User: A glutamate on a helix of a putative Streptomyces quinol monooxygenase meets both CDR1 and CDR2 of this nanobody.

Target: MSVYVTTELKTRPEHTEQAVNKLREALPESLDHDGCEAIHLRRDQDDPTHIVSFTQWASRRDYENYLKWRTETGFMDEMDELFTDPQSITYFDTITGTTR

Starting nanobody: EVQLVESGGGLVQPGGSLRLSCAASGFGFFGYWMSWVRQAPGKGLEWVATIRPSGGETDYVDSVKGRFTISRDNAKKSLYLQMNSLRAEDTAVYYCARLGNRDEPFKYRGQGTLVTVSS

Predicted complex (target, then binder):
Amino acid sequence: MSVYVTTELKTRPEHTEQAVNKLREALPESLDHDGCEAIHLRRDQDDPTHIVSFTQWASRRDYENYLKWRTETGFMDEMDELFTDPQSITYFDTITGTTR
Amino acid sequence: EVQLVESGGGLVQPGGSLRLSCAASGFGFFGYWMSWVRQAPGKGLEWVATIRPSGGETDYVDSVKGRFTISRDNAKKSLYLQMNSLRAEDTAVYYCARLGNRDEPFKYRGQGTLVTVSS
């Protein structure tokens, strides 16, 4: 059963474009990781430095393995330089969904 | 800034028990794999145990299996090591470590807490 994971990021204002570009460049590799089903990178309309990644994974274990991999490659260290706050990760079960 | 502060070390007799604690701050603790590593006098760092972010799965070096238990409390941003049936060879400085990159896997660790097992 799919797990939904959000990662909230707060960029340094002077590094927002750089952070978005690094995330955009990383997405194809992230989507190819075992268990990744979908990624949507979105910007808060009221705060352009607030970026949220909405992801869907086959399991929480798959996401945690992916995060381990990103940490081991040094990607997390590179991103930390561009953020003001530690990233916030939240795991969700689906209650319901409706689309038009 | 990543900060990790270990505590709970001390002098114990063989067969005794200790519980180590680690307080974490400055990073998204509940998103990271955490480990305990140790350094015996005159030796290099030895990996002891690892726990995944959710806390459900653990792994241990063979010499401590069945005696040590790693756990975490994500709400308190804390990591623990319960050490039972302690032996003289468990004497070491114990470090709480956040997973690092391949070149520096234990880069992010605290000052350590000394455990001495001696009769």

Expert: That is target E64, numbering each chain sequentially rather than by an antibody scheme. All structures and mutation effects here are computed, not measured.

User: Should I worry about nanobody mutation L99->R?

Expert: Yes, binding is predicted to worsen sharply. In CDR3, L99 rests against target K68, T71 and E72. Arginine yields no reliable pose, perhaps because a long, charged side chain fits this helical surface poorly.

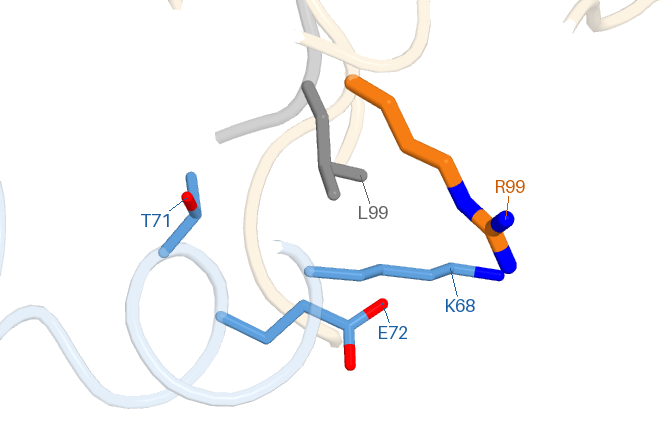
L99->R overlaid on the earlier pose, with the old side chain gray, the new orange, and target K68, T71 and E72 blue. In every panel, a dashed line is a polar contact in that particular model; only those that persist from model to model count as bonds in the text.

User: Gain, loss or no change from F30->D with G31->F?

Expert: A predicted gain, making this the current lead. In CDR1, position 30 gives up its packing against target I89, while F31 reaches T7, L67, Q87 and I89, a patch glycine only grazes. Filling it plausibly helps, though the mutations aren't separated.

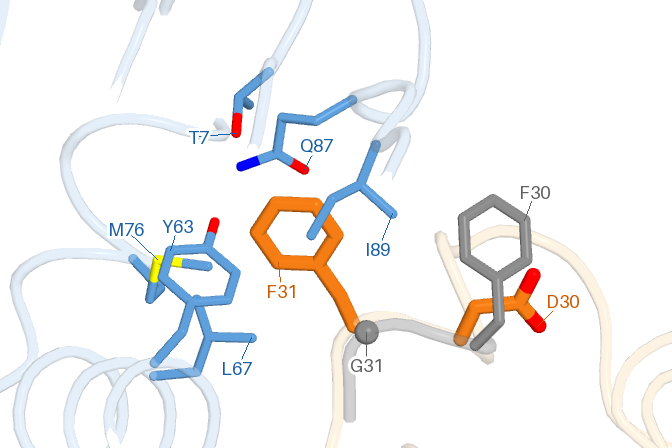
F30->D and G31->F near target T7, L67, Q87 and I89.

User: Would L99->K make binding worse or better?

Expert: Much worse, by prediction. Leucine's packing on the target helix gives way to an uncertain pose. Lysine's charge may be unwelcome beside target K68.

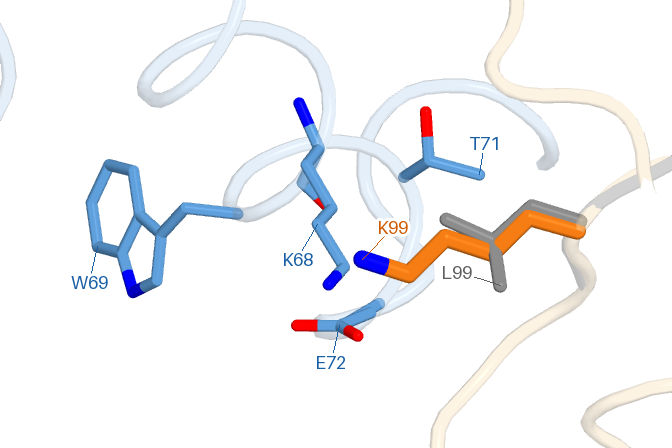
L99->K overlaid on the earlier pose, beside target K68, W69, T71 and E72.

User: Verdict on S54->K with L99->H?

Expert: Highly detrimental in the model, with no dependable pose. The design removes both the S54 hydroxyl, which hydrogen-bonds to target E64, and the leucine lying against the helix. Either could be responsible.

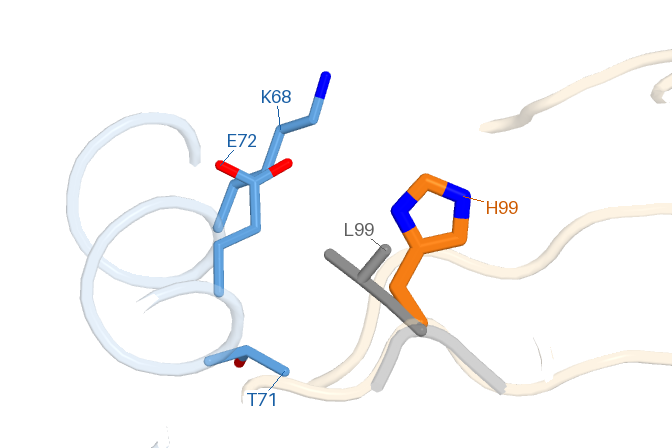
L99->H overlaid on the earlier pose, beside target K68, T71 and E72.

User: Does N101->L weaken or strengthen the association?

Expert: It is expected to weaken it greatly. N101 only skims target T71, E72, G74 and D77, yet leucine leaves no convincing pose. Such light contacts don't explain the drop.

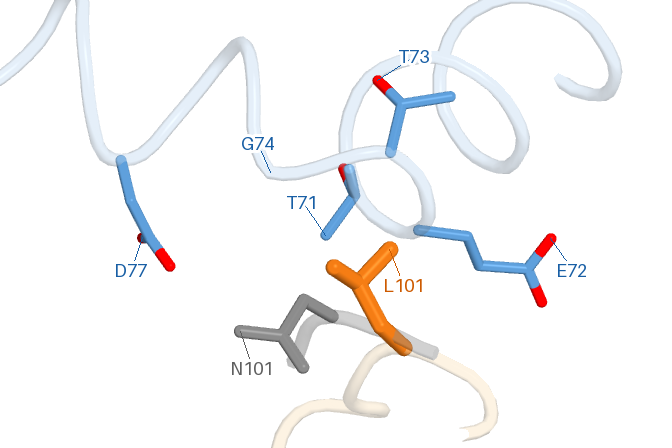
N101->L overlaid on the earlier pose, near target T71, E72, G74 and D77.

User: What's the verdict on R52->D?

Expert: Unfavourable, with weaker predicted binding. In CDR2, R52 forms a salt bridge with target E64 and hydrogen-bonds to N65 and the R61 backbone. Aspartate pairs with R61 instead, but loses those bonds and brings negative charge near E64, apparently a poor trade.

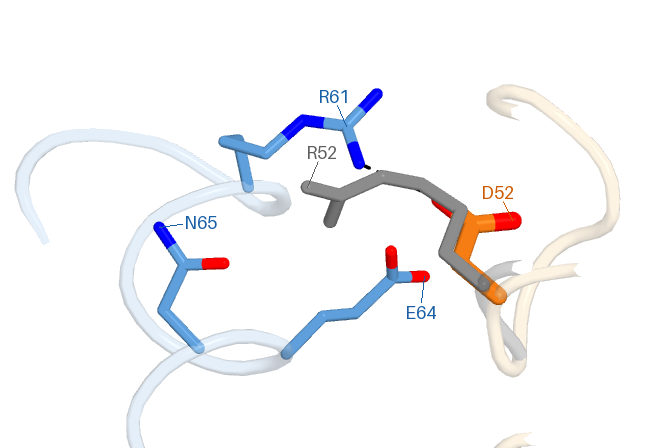
R52->D beside target R61, E64 and N65.

User: Should I worry about R52->S with E57->D?

Expert: No, modelled binding improves, and this becomes the current lead. S52 hydrogen-bonds to target E64 without placing a positive charge beside R61. D57 keeps the salt bridge to R61 and adds packing there. Together, these seem to outweigh losing arginine's contacts, D57's closeness to E64, and L99 easing off target E72.

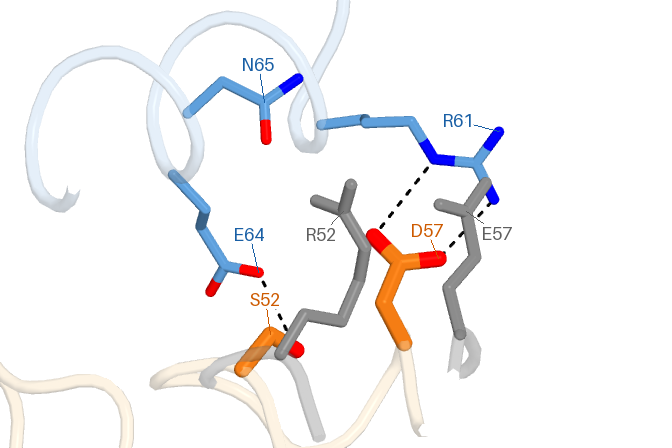
R52->S and E57->D beside target R61, E64 and N65.

User: Gain, loss or no change from W33->Y with G100->T?

Expert: A large predicted loss. Tyrosine keeps tryptophan's hydrogen bond to the target E64 backbone and its contact with K68, but stops packing against E64. T100 gains a hydrogen bond to target D77, yet nanobody Y32, P53 and L99 all lose packing, suggesting a wider loosening.

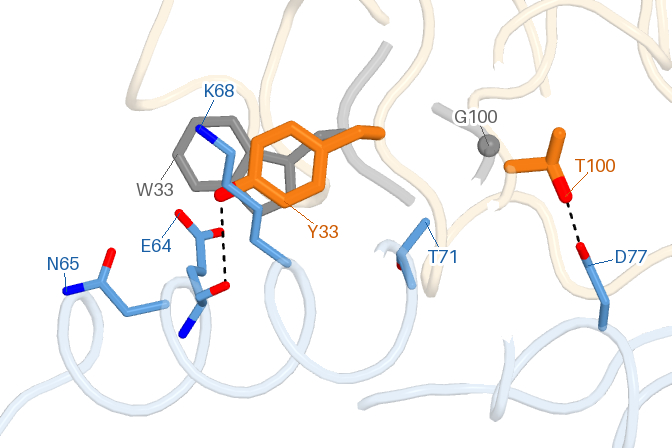
W33->Y and G100->T near target E64, K68, T71 and D77.

User: Would Y32->V with W33->D make binding worse or better?

Expert: Far worse, with no trustworthy pose predicted. Y32 covers target T71 and M76, and W33 covers E64 and K68. Smaller side chains probably cannot replace those rings, and aspartate may repel E64.

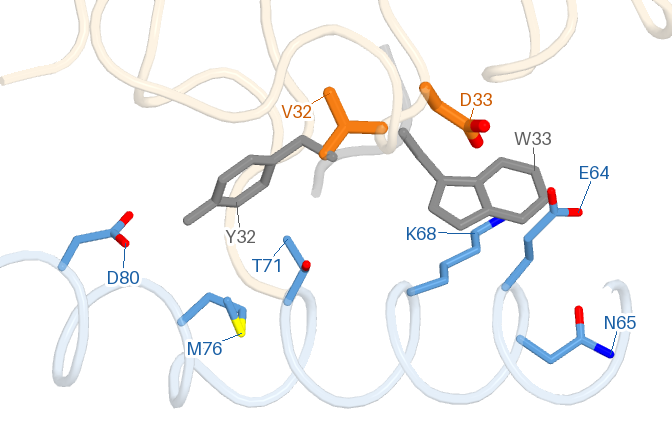
Y32->V and W33->D near target E64, K68, T71 and M76.

User: Verdict on Y32->N with S52->T?

Expert: Detrimental, as computed. T52 preserves the hydrogen bond to target E64, whereas N32 loses target M76 and scarcely reaches T71. The missing ring is the likelier cause, though it isn't isolated.

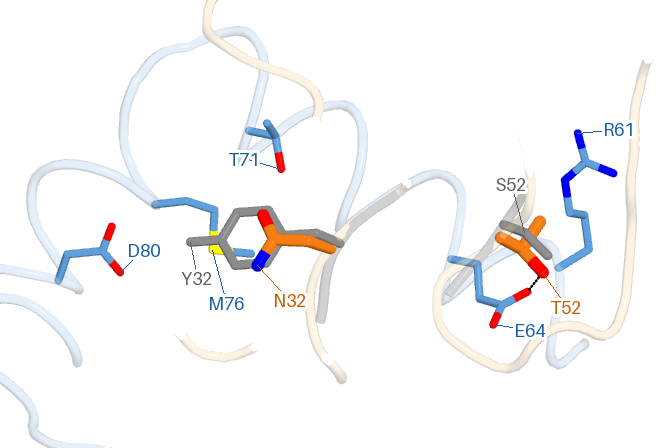
Y32->N and S52->T near target E64, T71 and M76.

User: Does R98->K with N101->Q weaken or strengthen the association?

Expert: Neither appreciably, in the prediction, so the current lead stays. K98 loses arginine's salt bridges to target D77 and D80. Q101, longer than asparagine, settles against G74 and hydrogen-bonds to D77, so the changes may cancel.

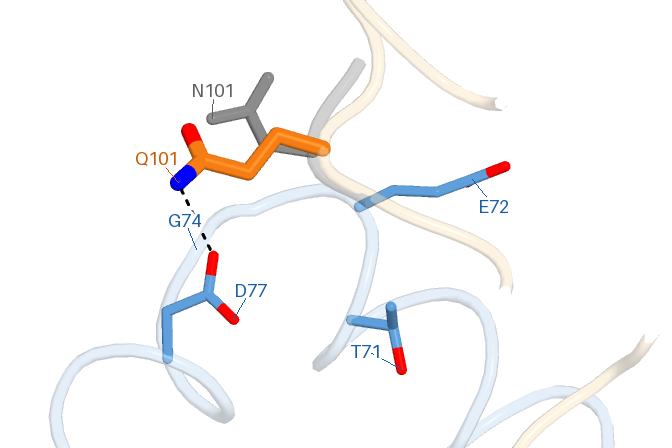
N101->Q near target T71, E72, G74 and D77.

User: What's the verdict on D30->Y with G100->I?

Expert: Unfavourable: expected binding weakens. D30 merely brushes target I89, while Y30 lies against Q87 and S88 and hydrogen-bonds to the Q87 backbone. I100 adds bulk without real packing, and nanobody Y108 loses its hydrogen bond to target D77, which may outweigh the new contacts.

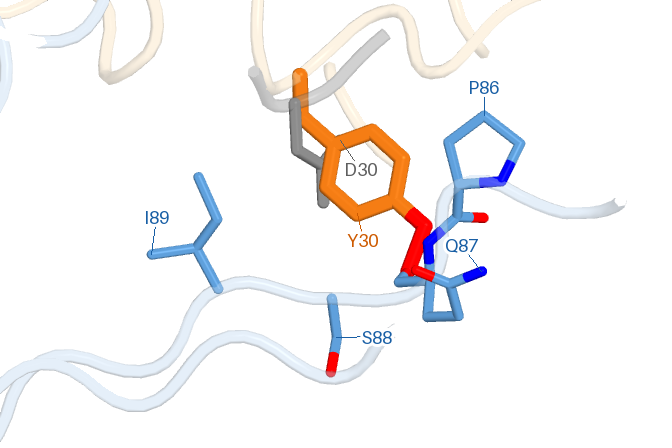
D30->Y beside target P86, Q87, S88 and I89.

User: Should I worry about F31->R with S52->R?

Expert: Yes, binding is predicted to worsen. R31 keeps target Q87 and I89 but loses T7, M76 and S88. R52 regains its bonds to E64 and N65, along with the like charge beside R61. Either arginine could carry the cost.

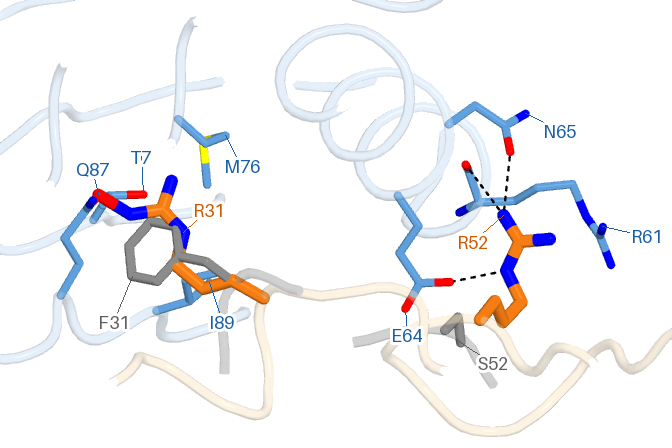
F31->R and S52->R near target R61, E64, N65, Q87 and I89.

User: Gain, loss or no change from D30->T with L99->V?

Expert: A predicted loss. Position 30 stays peripheral, while valine seems too short to reproduce leucine's packing against target K68 and T71. Nanobody Y108 also loses its bond to target D77, although F31 picks up target L9.

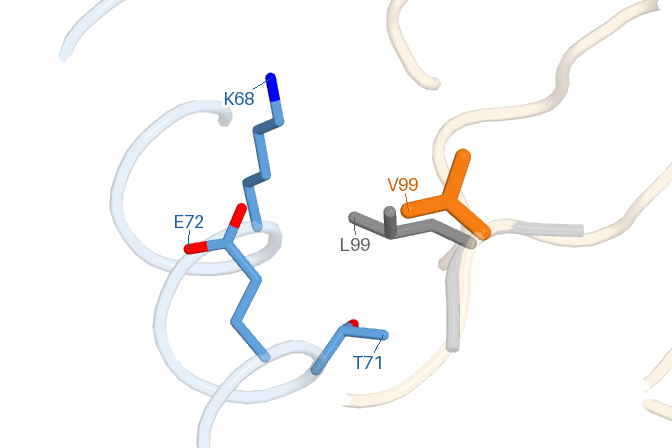
L99->V beside target K68, T71 and E72.

User: Would F31->S with G100->Y make binding worse or better?

Expert: Worse, in the model. Small, polar serine only grazes target M76, Q87 and I89, where phenylalanine sits snugly. Y100 makes little contact despite its size, and the bond from nanobody Y108 to target D77 disappears again.

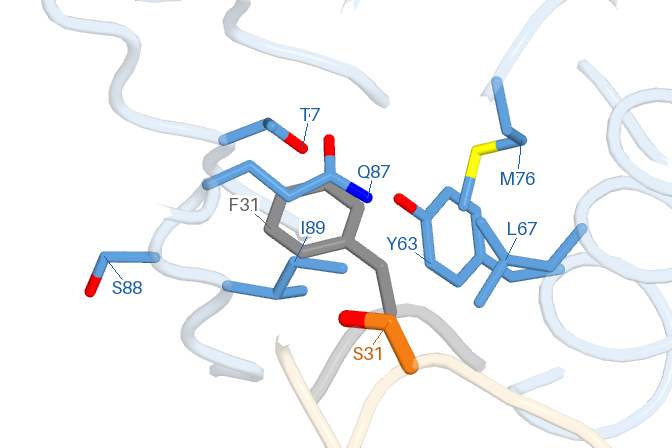
F31->S near target L67, M76, Q87 and I89.

User: Verdict on S52->Y with P53->N?

Expert: Strongly detrimental to predicted binding. Y52 trades serine's hydrogen bond to target E64 for packing, while N53 touches E64 as proline does. Contacts alone hardly explain so large a drop; losing proline's rigidity may contribute.

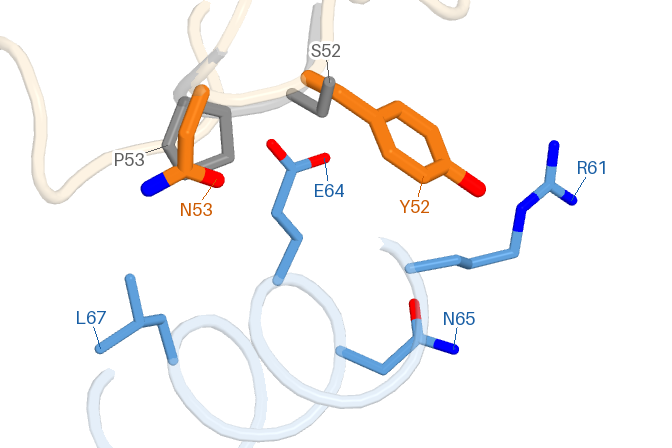
S52->Y and P53->N near target R61, E64, N65 and L67.

User: Does F31->M weaken or strengthen the association?

Expert: It strengthens the modelled association, and this design becomes the current lead. Methionine retains target Q87 and I89 while giving up T7, M76 and S88. The contacts don't explain the gain, but broad coverage appears unnecessary.

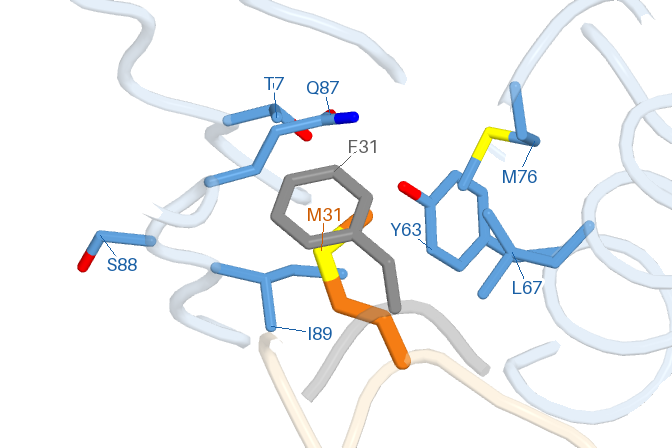
F31->M near target T7, M76, Q87, S88 and I89.

User: What's the verdict on M31->V with N101->T?

Expert: Favourable: predicted binding improves, and both mutations join the current lead. Valine holds target Q87 and I89 as methionine does. T101, like asparagine, skims T71, E72 and G74, and also brushes D77. These branched side chains may have less flexibility to lose on binding, but neither can be credited alone.

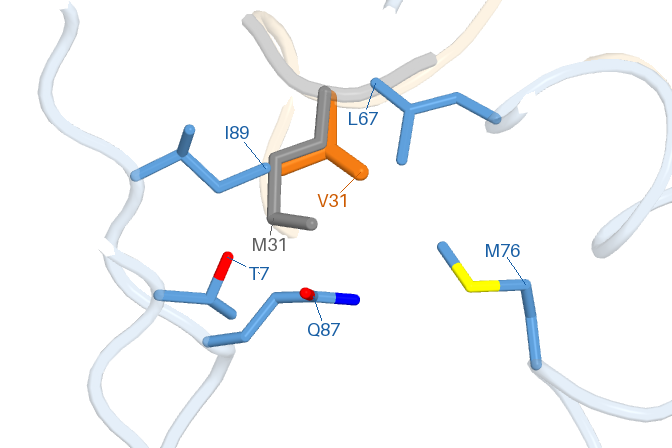
M31->V near target T7, L67, M76, Q87 and I89.

User: Which design ranks highest overall?

Expert: That one, with predicted binding far better than the start. It carries F30->D, G31->V, R52->S, E57->D and N101->T.

Its sequence: EVQLVESGGGLVQPGGSLRLSCAASGFGFDVYWMSWVRQAPGKGLEWVATISPSGGDTDYVDSVKGRFTISRDNAKKSLYLQMNSLRAEDTAVYYCARLGTRDEPFKYRGQGTLVTVSS

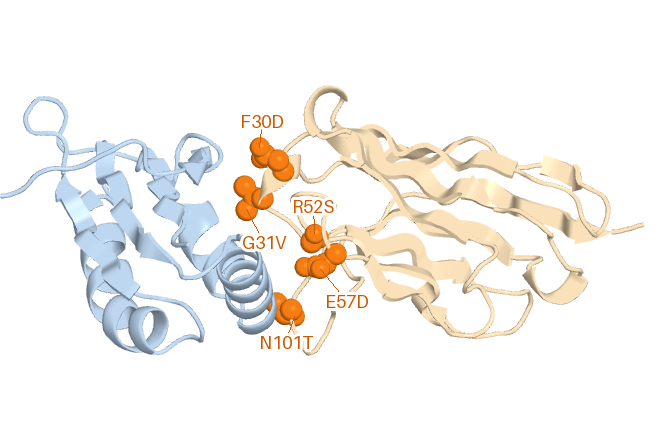
The whole final complex, with the target pale blue, the nanobody pale orange, and side chains that differ from the start as orange spheres.

User: What does this target want from a binder?

Expert: The predictions favour surrounding target E64 with packing from nanobody W33 and P53 and hydrogen bonds from small S52 and S54, while acidic D57 pairs with target R61. Along the helical face, they favour aromatic Y32 against target T71 and M76, and leucine at 99 against K68, T71 and E72. Target D77 takes a salt bridge from R98 and a hydrogen bond from Y108, and target E72 bonds backbone to backbone with R102. A modest hydrophobic side chain at nanobody position 31 suits target Q87 and I89.

They disfavour positive charge at 99, aspartate at 52 and leucine at 101. On the less certain evidence of paired mutations, they also argue against polar residues at 31, enlarging G100, shortening L99, or replacing Y32, W33 or P53.